Mutating a minibinder against a Nocardia DUF222 protein

The target is the DUF222 domain-containing protein from Nocardia terpenica.

Target sequence: MNDSDTALLPTAHQLMEAIAGKHGDDPLLRTVATLLPLNKQRFMTLGTLLGRELPARAEQIYQAGAVLTSAVVGLSRAAHTIDCLVAQRLMNLPSPPDTPYTTAHVGELAAMLGFFRAREDAGQILGHPPDPSEQTSLCEAYTQLRCQLLAGKLRPRHPGPAPTPTATRQWS

Starting minibinder: MSSKEIIEEKIERIAFILFEDAKETGNEPSKRGRKIIKKLEELRDEDISDGKRSEILDFILENFE

Predicted structure:
Amino acid sequence: MNDSDTALLPTAHQLMEAIAGKHGDDPLLRTVATLLPLNKQRFMTLGTLLGRELPARAEQIYQAGAVLTSAVVGLSRAAHTIDCLVAQRLMNLPSPPDTPYTTAHVGELAAMLGFFRAREDAGQILGHPPDPSEQTSLCEAYTQLRCQLLAGKLRPRHPGPAPTPTATRQWS
Amino acid sequence: MSSKEIIEEKIERIAFILFEDAKETGNEPSKRGRKIIKKLEELRDEDISDGKRSEILDFILENFE
Repeated sequence: MNDSDTALLPTAHQLMEAIAGKHGDDPLLRTVATLLPLNKQRFMTLGTLLGRELPARAEQIYQAGAVLTSAVVGLSRAAHTIDCLVAQRLMNLPSPPDTPYTTAHVGELAAMLGFFRAREDAGQILGHPPDPSEQTSLCEAYTQLRCQLLAGKLRPRHPGPAPTPTATRQWS
Repeated sequence: MSSKEIIEEKIERIAFILFEDAKETGNEPSKRGRKIIKKLEELRDEDISDGKRSEILDFILENFE
């Protein structure tokens, strides 16, 4: 049972290893592994647009806008792919008929873990270093969500359609 | 939400405008794109406050979004 549960959804430790580039052939963990370079690309291009990169010419500023948007869309698509894989893997897991759907997405939690891992290197560019307790809290939140999903106490939300650049661009 | 997070969100909105501009024009900025880039160059002042950064970004969003 424990090996079957581990095969369905990774542990928080496996997520952090995948973000660090230590992953096998698991498509879910491969997608998680893309979160770090995408976040690094995002933070680097933010620095360019904020004027922290010397000396950006007009063409480089222009290209940074397109690259930043592509990184943000890529992060949204990676999170969506993770959610699709989670839903697919849990599809045949038995649960009572009125089991609620989670309000949290696995892909979003993974993306936030990738964000905090990348932020250490970028914190000086952006002027606000990450809070290490947030990473610990995210790992705990993911572990709890994983346990509830595997126990059939929550169902994964349907991931919806794949993100597009227009749909990804939302006001906070 | 910190003022720096607000600035980051404004930058990402402006990046989308530049992304859409590049999609239509290819390698060279449109007239609108060049105006946005010129205004963004004001962010390079090393003495600039976060308040002034936000004003520059708001100007871009108000005129070109």

All structures and binding effects here are computed rather than measured, so they may be mistaken.

1. Our first mutant combines D21Q and L61Y, and predicted affinity falls sharply. In the starting design, our parent for now, D21 on helix 1 lies against the target's Y62 and hydrogen-bonds to it, while L61 on helix 3 has no lasting contact with the target. The mutant cannot be placed reliably on the target, so we cannot tell which mutation is responsible. We keep neither.

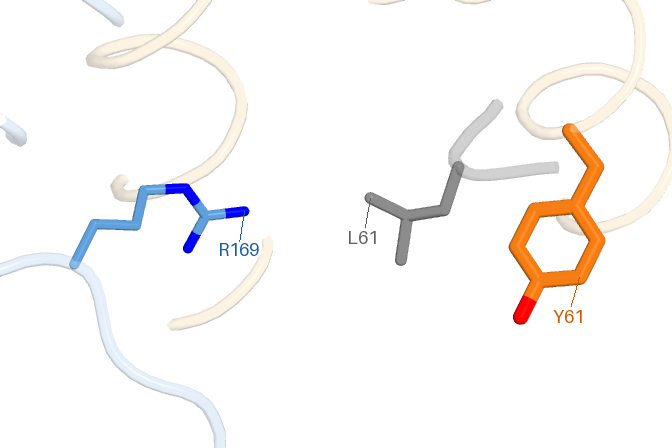
L61Y is overlaid on the parent's pose near target R169, with the old side chain gray, the new one orange and target residues blue. Throughout, dashed lines are the polar contacts of just the one model drawn; the text counts only contacts that most of the models share.

2. Now take E12N alone, on helix 1. It is strongly disfavored by the calculation. The parent's E12 forms a salt bridge with the target's R42 and rests against its L68 and V72. Asparagine is shorter and uncharged, and no dependable binding pose emerges with it. The likely lesson is that this site needs glutamate's charge, its reach or both. E12 stays.

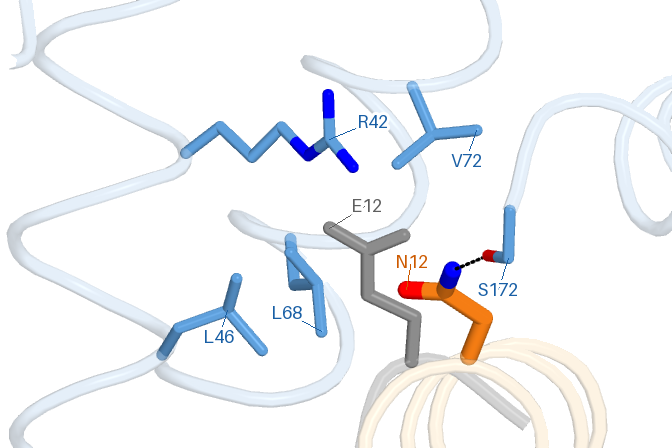
E12N is shown with target R42, L46, L68, V72 and S172.

3. With E8G, A22L and P29L together, the mutant comes out far behind in the prediction. Binder E8 pairs with target R119 and touches L46 and L126, while binder A22 and the loop residue P29 both meet target Y62. Glycine removes a side chain and may loosen helix 1, and the leucines may alter the fit around Y62. With the mutant's placement uncertain, these remain guesses. The parent stands.

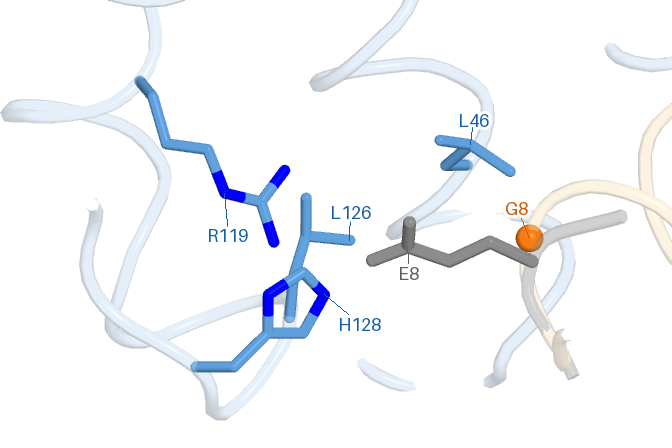
E8G is overlaid on the parent's pose beside target L46, R119, L126 and H128.

4. Next come A22V and I37Q, and the modelled interface deteriorates badly. I37, on the binder's helix 2, sits against a largely nonpolar target patch of A58, I61 and Y62. Glutamine leaves that patch and only grazes target R57, while V22 loses the alanine's contact with Y62. A polar amide probably suits the patch poorly, although the valine may share the blame. Both are dropped.

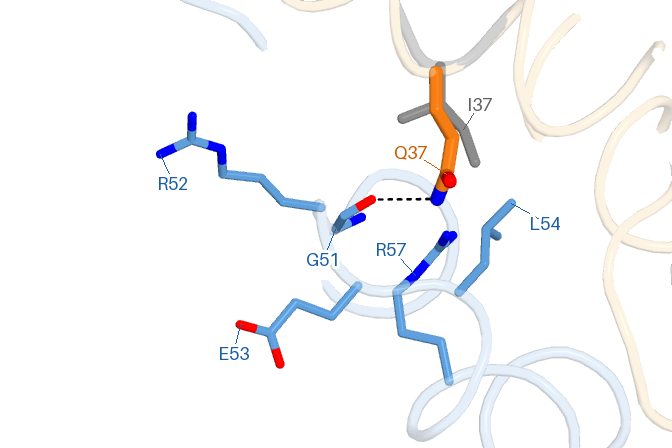
I37Q is shown near target G51, R52, E53, L54 and R57, with the parent overlaid on the mutant's pose.

5. The pair E9Q and E65M is expected to reduce affinity. Binder E9 only brushes target S172, and Q9 brushes W171 as well. Position 65, the binder's last residue, has no steady partner in either form. The mutations remove two negative charges, but the contacts do not explain the loss. We stay with the starting design.

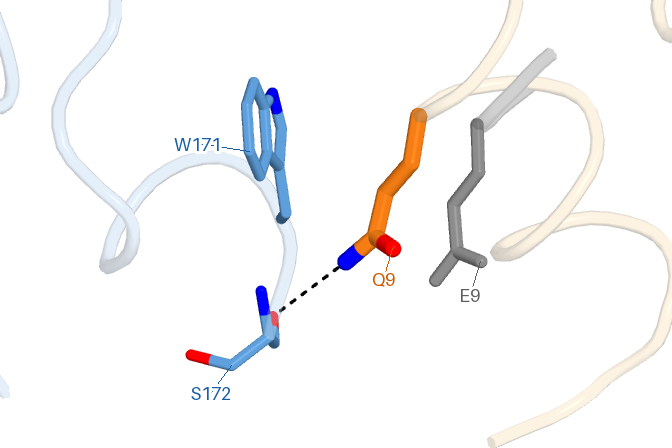
E9Q is shown with target W171 and S172.

6. Here the only mutation is I11A, on helix 1, and predicted affinity rises. The isoleucine touches three target leucines, L46, L49 and L50, whereas alanine reaches only L50. But the binder's helix 3 now joins in: R53 hydrogen-bonds to the backbone of target L50, and L57 leans on that same leucine. Trimming the side chain may let the rest of the binder settle closer. This mutant becomes the parent.

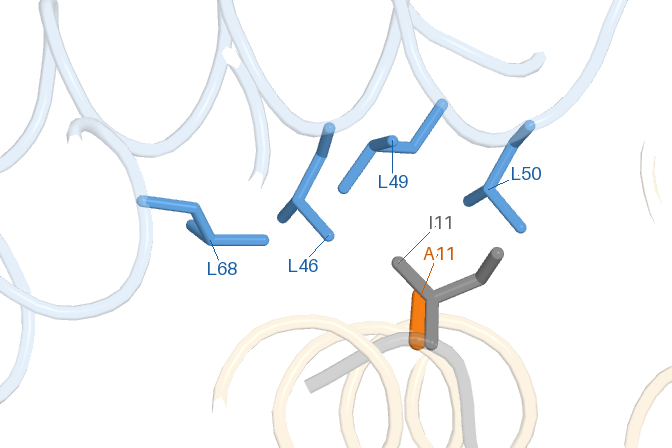
I11A is shown with target L46, L49, L50 and L68.

7. On that parent we try E8K, L40N and L43P, a combination heavily disfavored by the calculation. Binder E8 has its salt bridge to target R119 and now a hydrogen bond to H128, so lysine could bring like charges together. On helix 2, asparagine replaces a leucine that skims nonpolar target residues, and helix-breaking proline replaces one that touches target L50. Any of these could matter, and there is no trustworthy pose to inspect. None is kept.

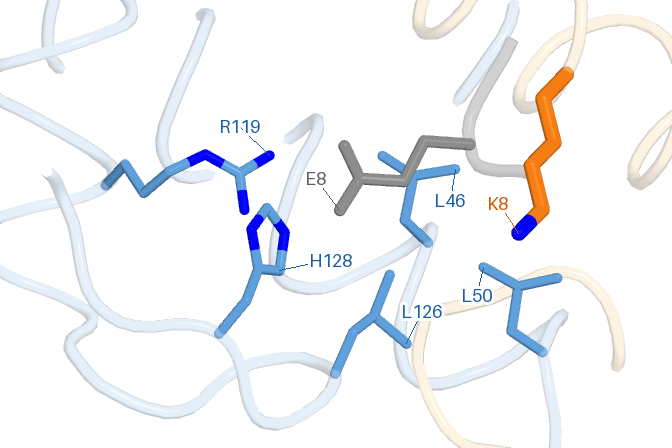
E8K is overlaid on the parent's pose among target L46, L50, R119, L126 and H128.

8. With E8T, A15M and R44K, predicted affinity falls steeply. Threonine cannot keep the salt bridge to target R119. Binder A15 lies close against target G65 and L68, where methionine may find too little room. Binder R44, on helix 2, hydrogen-bonds to the target backbone at L54 and P55, and lysine at least preserves its charge. The mutant finds no convincing position, the causes stay entangled, and the parent is unchanged.

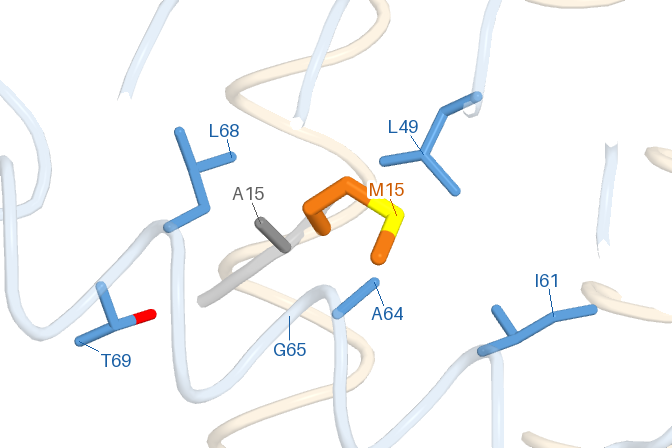
A15M is shown with target L49, I61, A64, G65, L68 and T69.

9. Now consider the neighbors I7L and E8Y. The modelled interface improves. Binder position 7 touches target L50 either way. Y8 gives up glutamate's polar links to target R119 and H128, keeps L46 and L126, and adds L50 and F115. An aromatic ring plausibly gains more among these hydrophobic residues than the charge provides, though L7 may contribute too. Both mutations are carried forward.

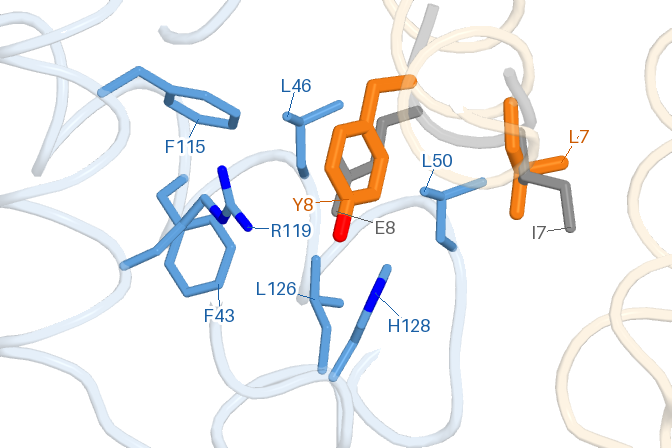
E8Y and I7L are shown with target residues including L46, L50, F115, R119 and L126.

10. The mutant carrying K4Q, A22K and R44Y comes out ahead in the prediction. Binder position 4 trades a contact with target H128 for a hydrogen bond to R52. K22 still lies on target Y62, adds a backbone hydrogen bond with it, and hydrogen-bonds to Q63. Y44 gives up arginine's hydrogen bonds for one to the backbone of target T48, and spreads across the target loop at G51 and E53 through A56. Elsewhere, binder T25 gains a hydrogen bond to Y62, while binder L57 leaves target L50. No single mutation can take the credit, and all three enter the new parent.

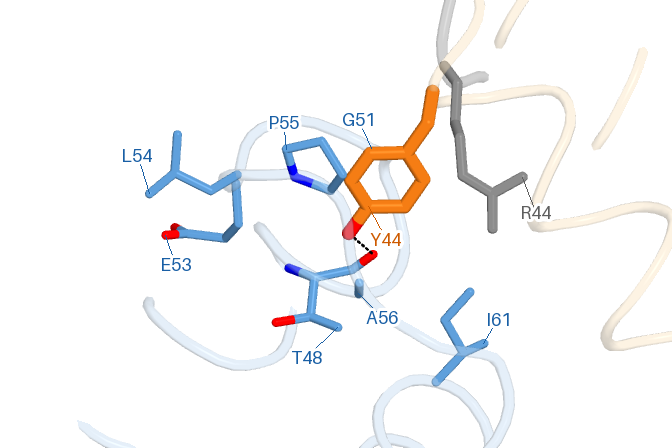
R44Y is shown with target T48, G51, E53, L54, P55, A56 and I61.

11. F19R with Y44V leaves predicted affinity about level. On helix 1, R19 keeps phenylalanine's contacts with target A66 and T69 but misses P165. V44 hardly reaches the target loop, and a salt bridge that the parent makes between binder E65 and target R169 disappears. The contacts do not explain why these losses cost so little, but neither ring appears indispensable. We keep the parent.

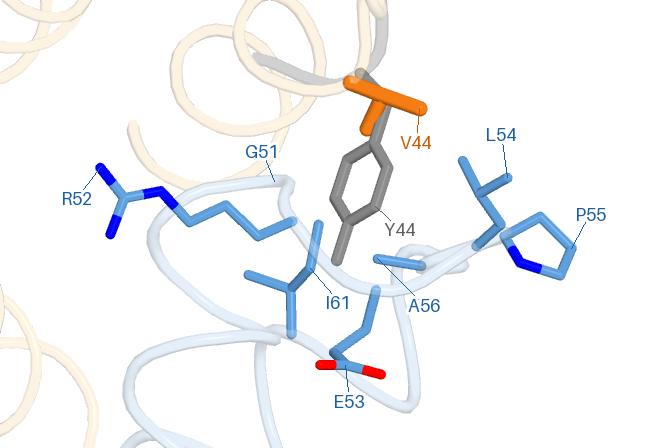
Y44V is shown with the target loop from G51 to A56, and I61.

12. Together, E12D, F16E and T25M are expected to reduce affinity. D12 keeps its charge yet loses target R42, L46, L68 and V72, hydrogen-bonding to S172 instead. E16 only skims target R169, where phenylalanine covers P165, T166 and R169, and M25 loses the hydrogen bond to target Y62. The effects cannot be separated, but alongside E12N this suggests that length matters at position 12. All three are set aside.

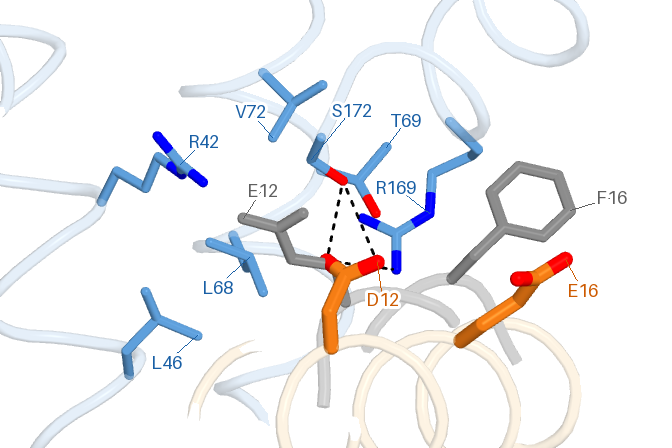
E12D and F16E are shown with target R42, L46, L68, T69, V72, R169 and S172.

13. Next we pair F16K with K22R, and the mutant roughly ties with the parent in the prediction. K16 retains a backbone hydrogen bond with target T69 but sheds the ring's contacts, and binder E65 loses its salt bridge. R22 engages target Y62 and Q63 just as lysine does. So the ring at 16 seems dispensable here, and either long basic residue seems to serve at 22. Neither mutation is adopted.

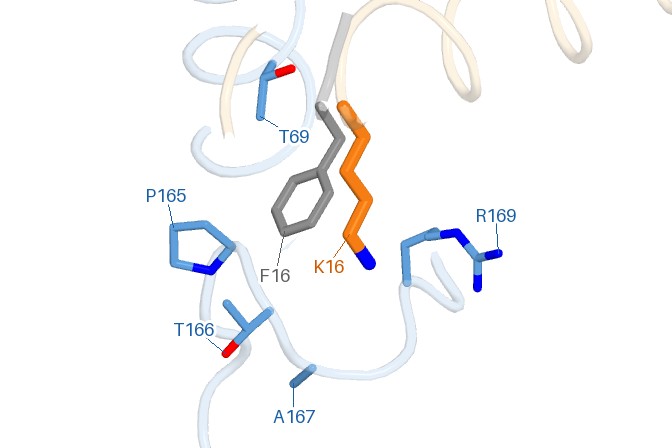
F16K is shown with target T69, P165, T166, A167 and R169.

14. Y44K on its own is neither favored nor disfavored by the calculation. Lysine covers less of the target loop than tyrosine, touching P55 and A56, and its hydrogen bond goes to the backbone of A56 rather than T48. Given the valine result as well, this loop appears to tolerate quite different partners. The parent keeps Y44.

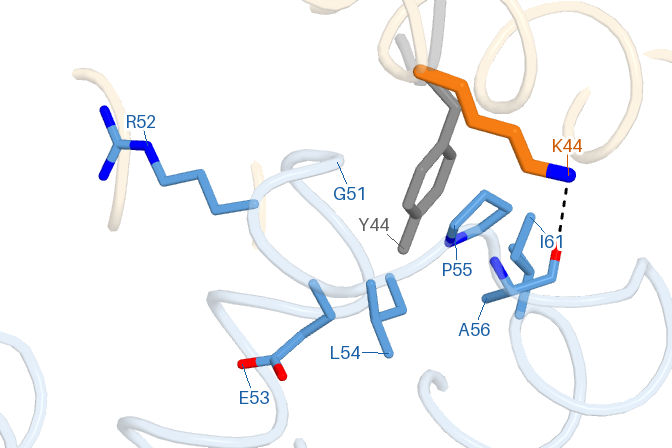
Y44K is shown with target G51 through A56, and I61.

15. With D21S, the modelled interface holds about steady. Serine keeps the hydrogen bond to target Y62 but no longer rests against it. Meanwhile binder G26 gains a backbone hydrogen bond with Y62, and binder K22 reaches target A66, which may compensate. A short hydrogen-bonding side chain seems sufficient here, even without a charge. D21 remains.

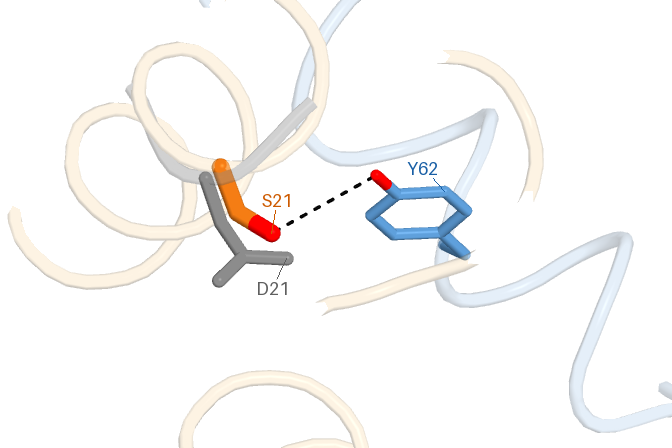
D21S is shown with target Y62.

16. When we combine A15R and K22R, predicted affinity falls a long way. R15 still touches target G65 and L68, and hydrogen-bonds to T69 and the backbone of R169. However, binder E12 comes away from target L68 and V72, and binder F16 loses its backbone bond with T69. R22 stays on target Y62 and is tolerated in mutant 13, so suspicion rests on position 15, where bulk probably pries helix 1 from the target. We discard both.

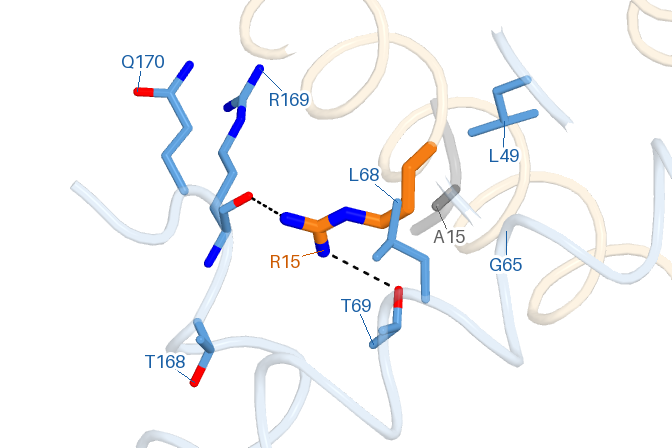
A15R is shown with target residues including G65, L68, T69 and R169.

17. A11N, Y44M and E65A together come out far behind in the prediction. Asparagine puts a polar group where binder A11 meets target L50, methionine replaces the ring on the target loop, and alanine cannot pair with target R169. No reliable complex emerges. Because other mutants lose that ring and that salt bridge at little cost, A11N is the likeliest cause, though it is not tested alone. The parent is retained.

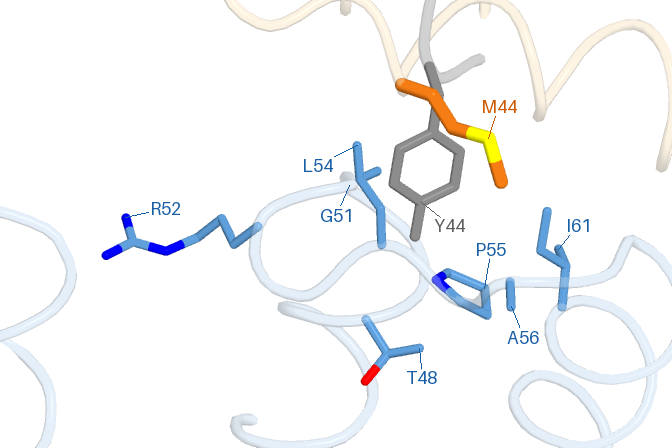
Y44M is shown with target T48, G51, R52, L54, P55, A56 and I61.

The best design overall is mutant 10, which carries K4Q, I7L, E8Y, I11A, A22K and R44Y. It comes out far ahead of the starting design in the prediction, and its interface is modelled with confidence.

Final sequence: MSSQEILYEKAERIAFILFEDKKETGNEPSKRGRKIIKKLEELYDEDISDGKRSEILDFILENFE

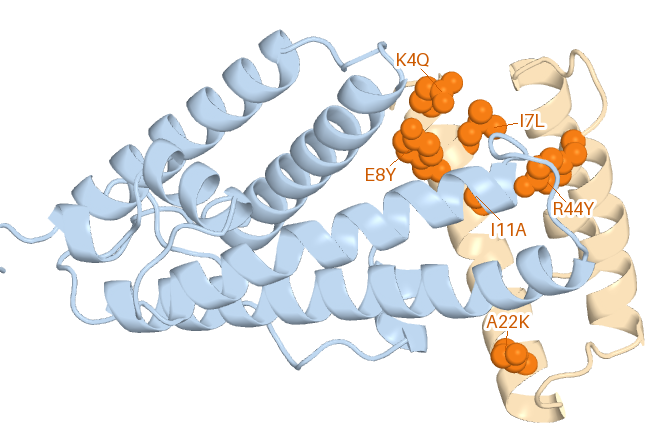
The final complex shows the target in pale blue and the binder in pale orange, with side chains that differ from the start as orange spheres.

So what does this target want from a binder? The predictions favor an interface carried mainly by helix 1. Facing the target's hydrophobic L46, L50 and F115, they favor tyrosine at binder position 8, tested together with leucine at 7, and a small nonpolar residue at 11. At 12 they favor glutamate, long enough to reach target R42, and at 15 alanine, small enough to lie against target G65.

Target Y62 is the other focus. Around it, the favored design places a short hydrogen-bonding residue at 21, a long basic one at 22, threonine at 25 and nonpolar side chains at 18, 29 and 37, though most of these are not tested singly. Positions 16, 19 and 44 accept some very different side chains, despite their broad contacts.

The predictions argue against shortening E12. Less directly, since the mutations come in combinations, they also argue against bulk at 15, polar amides at 11 or 37, and glycine or proline within the contacting helices.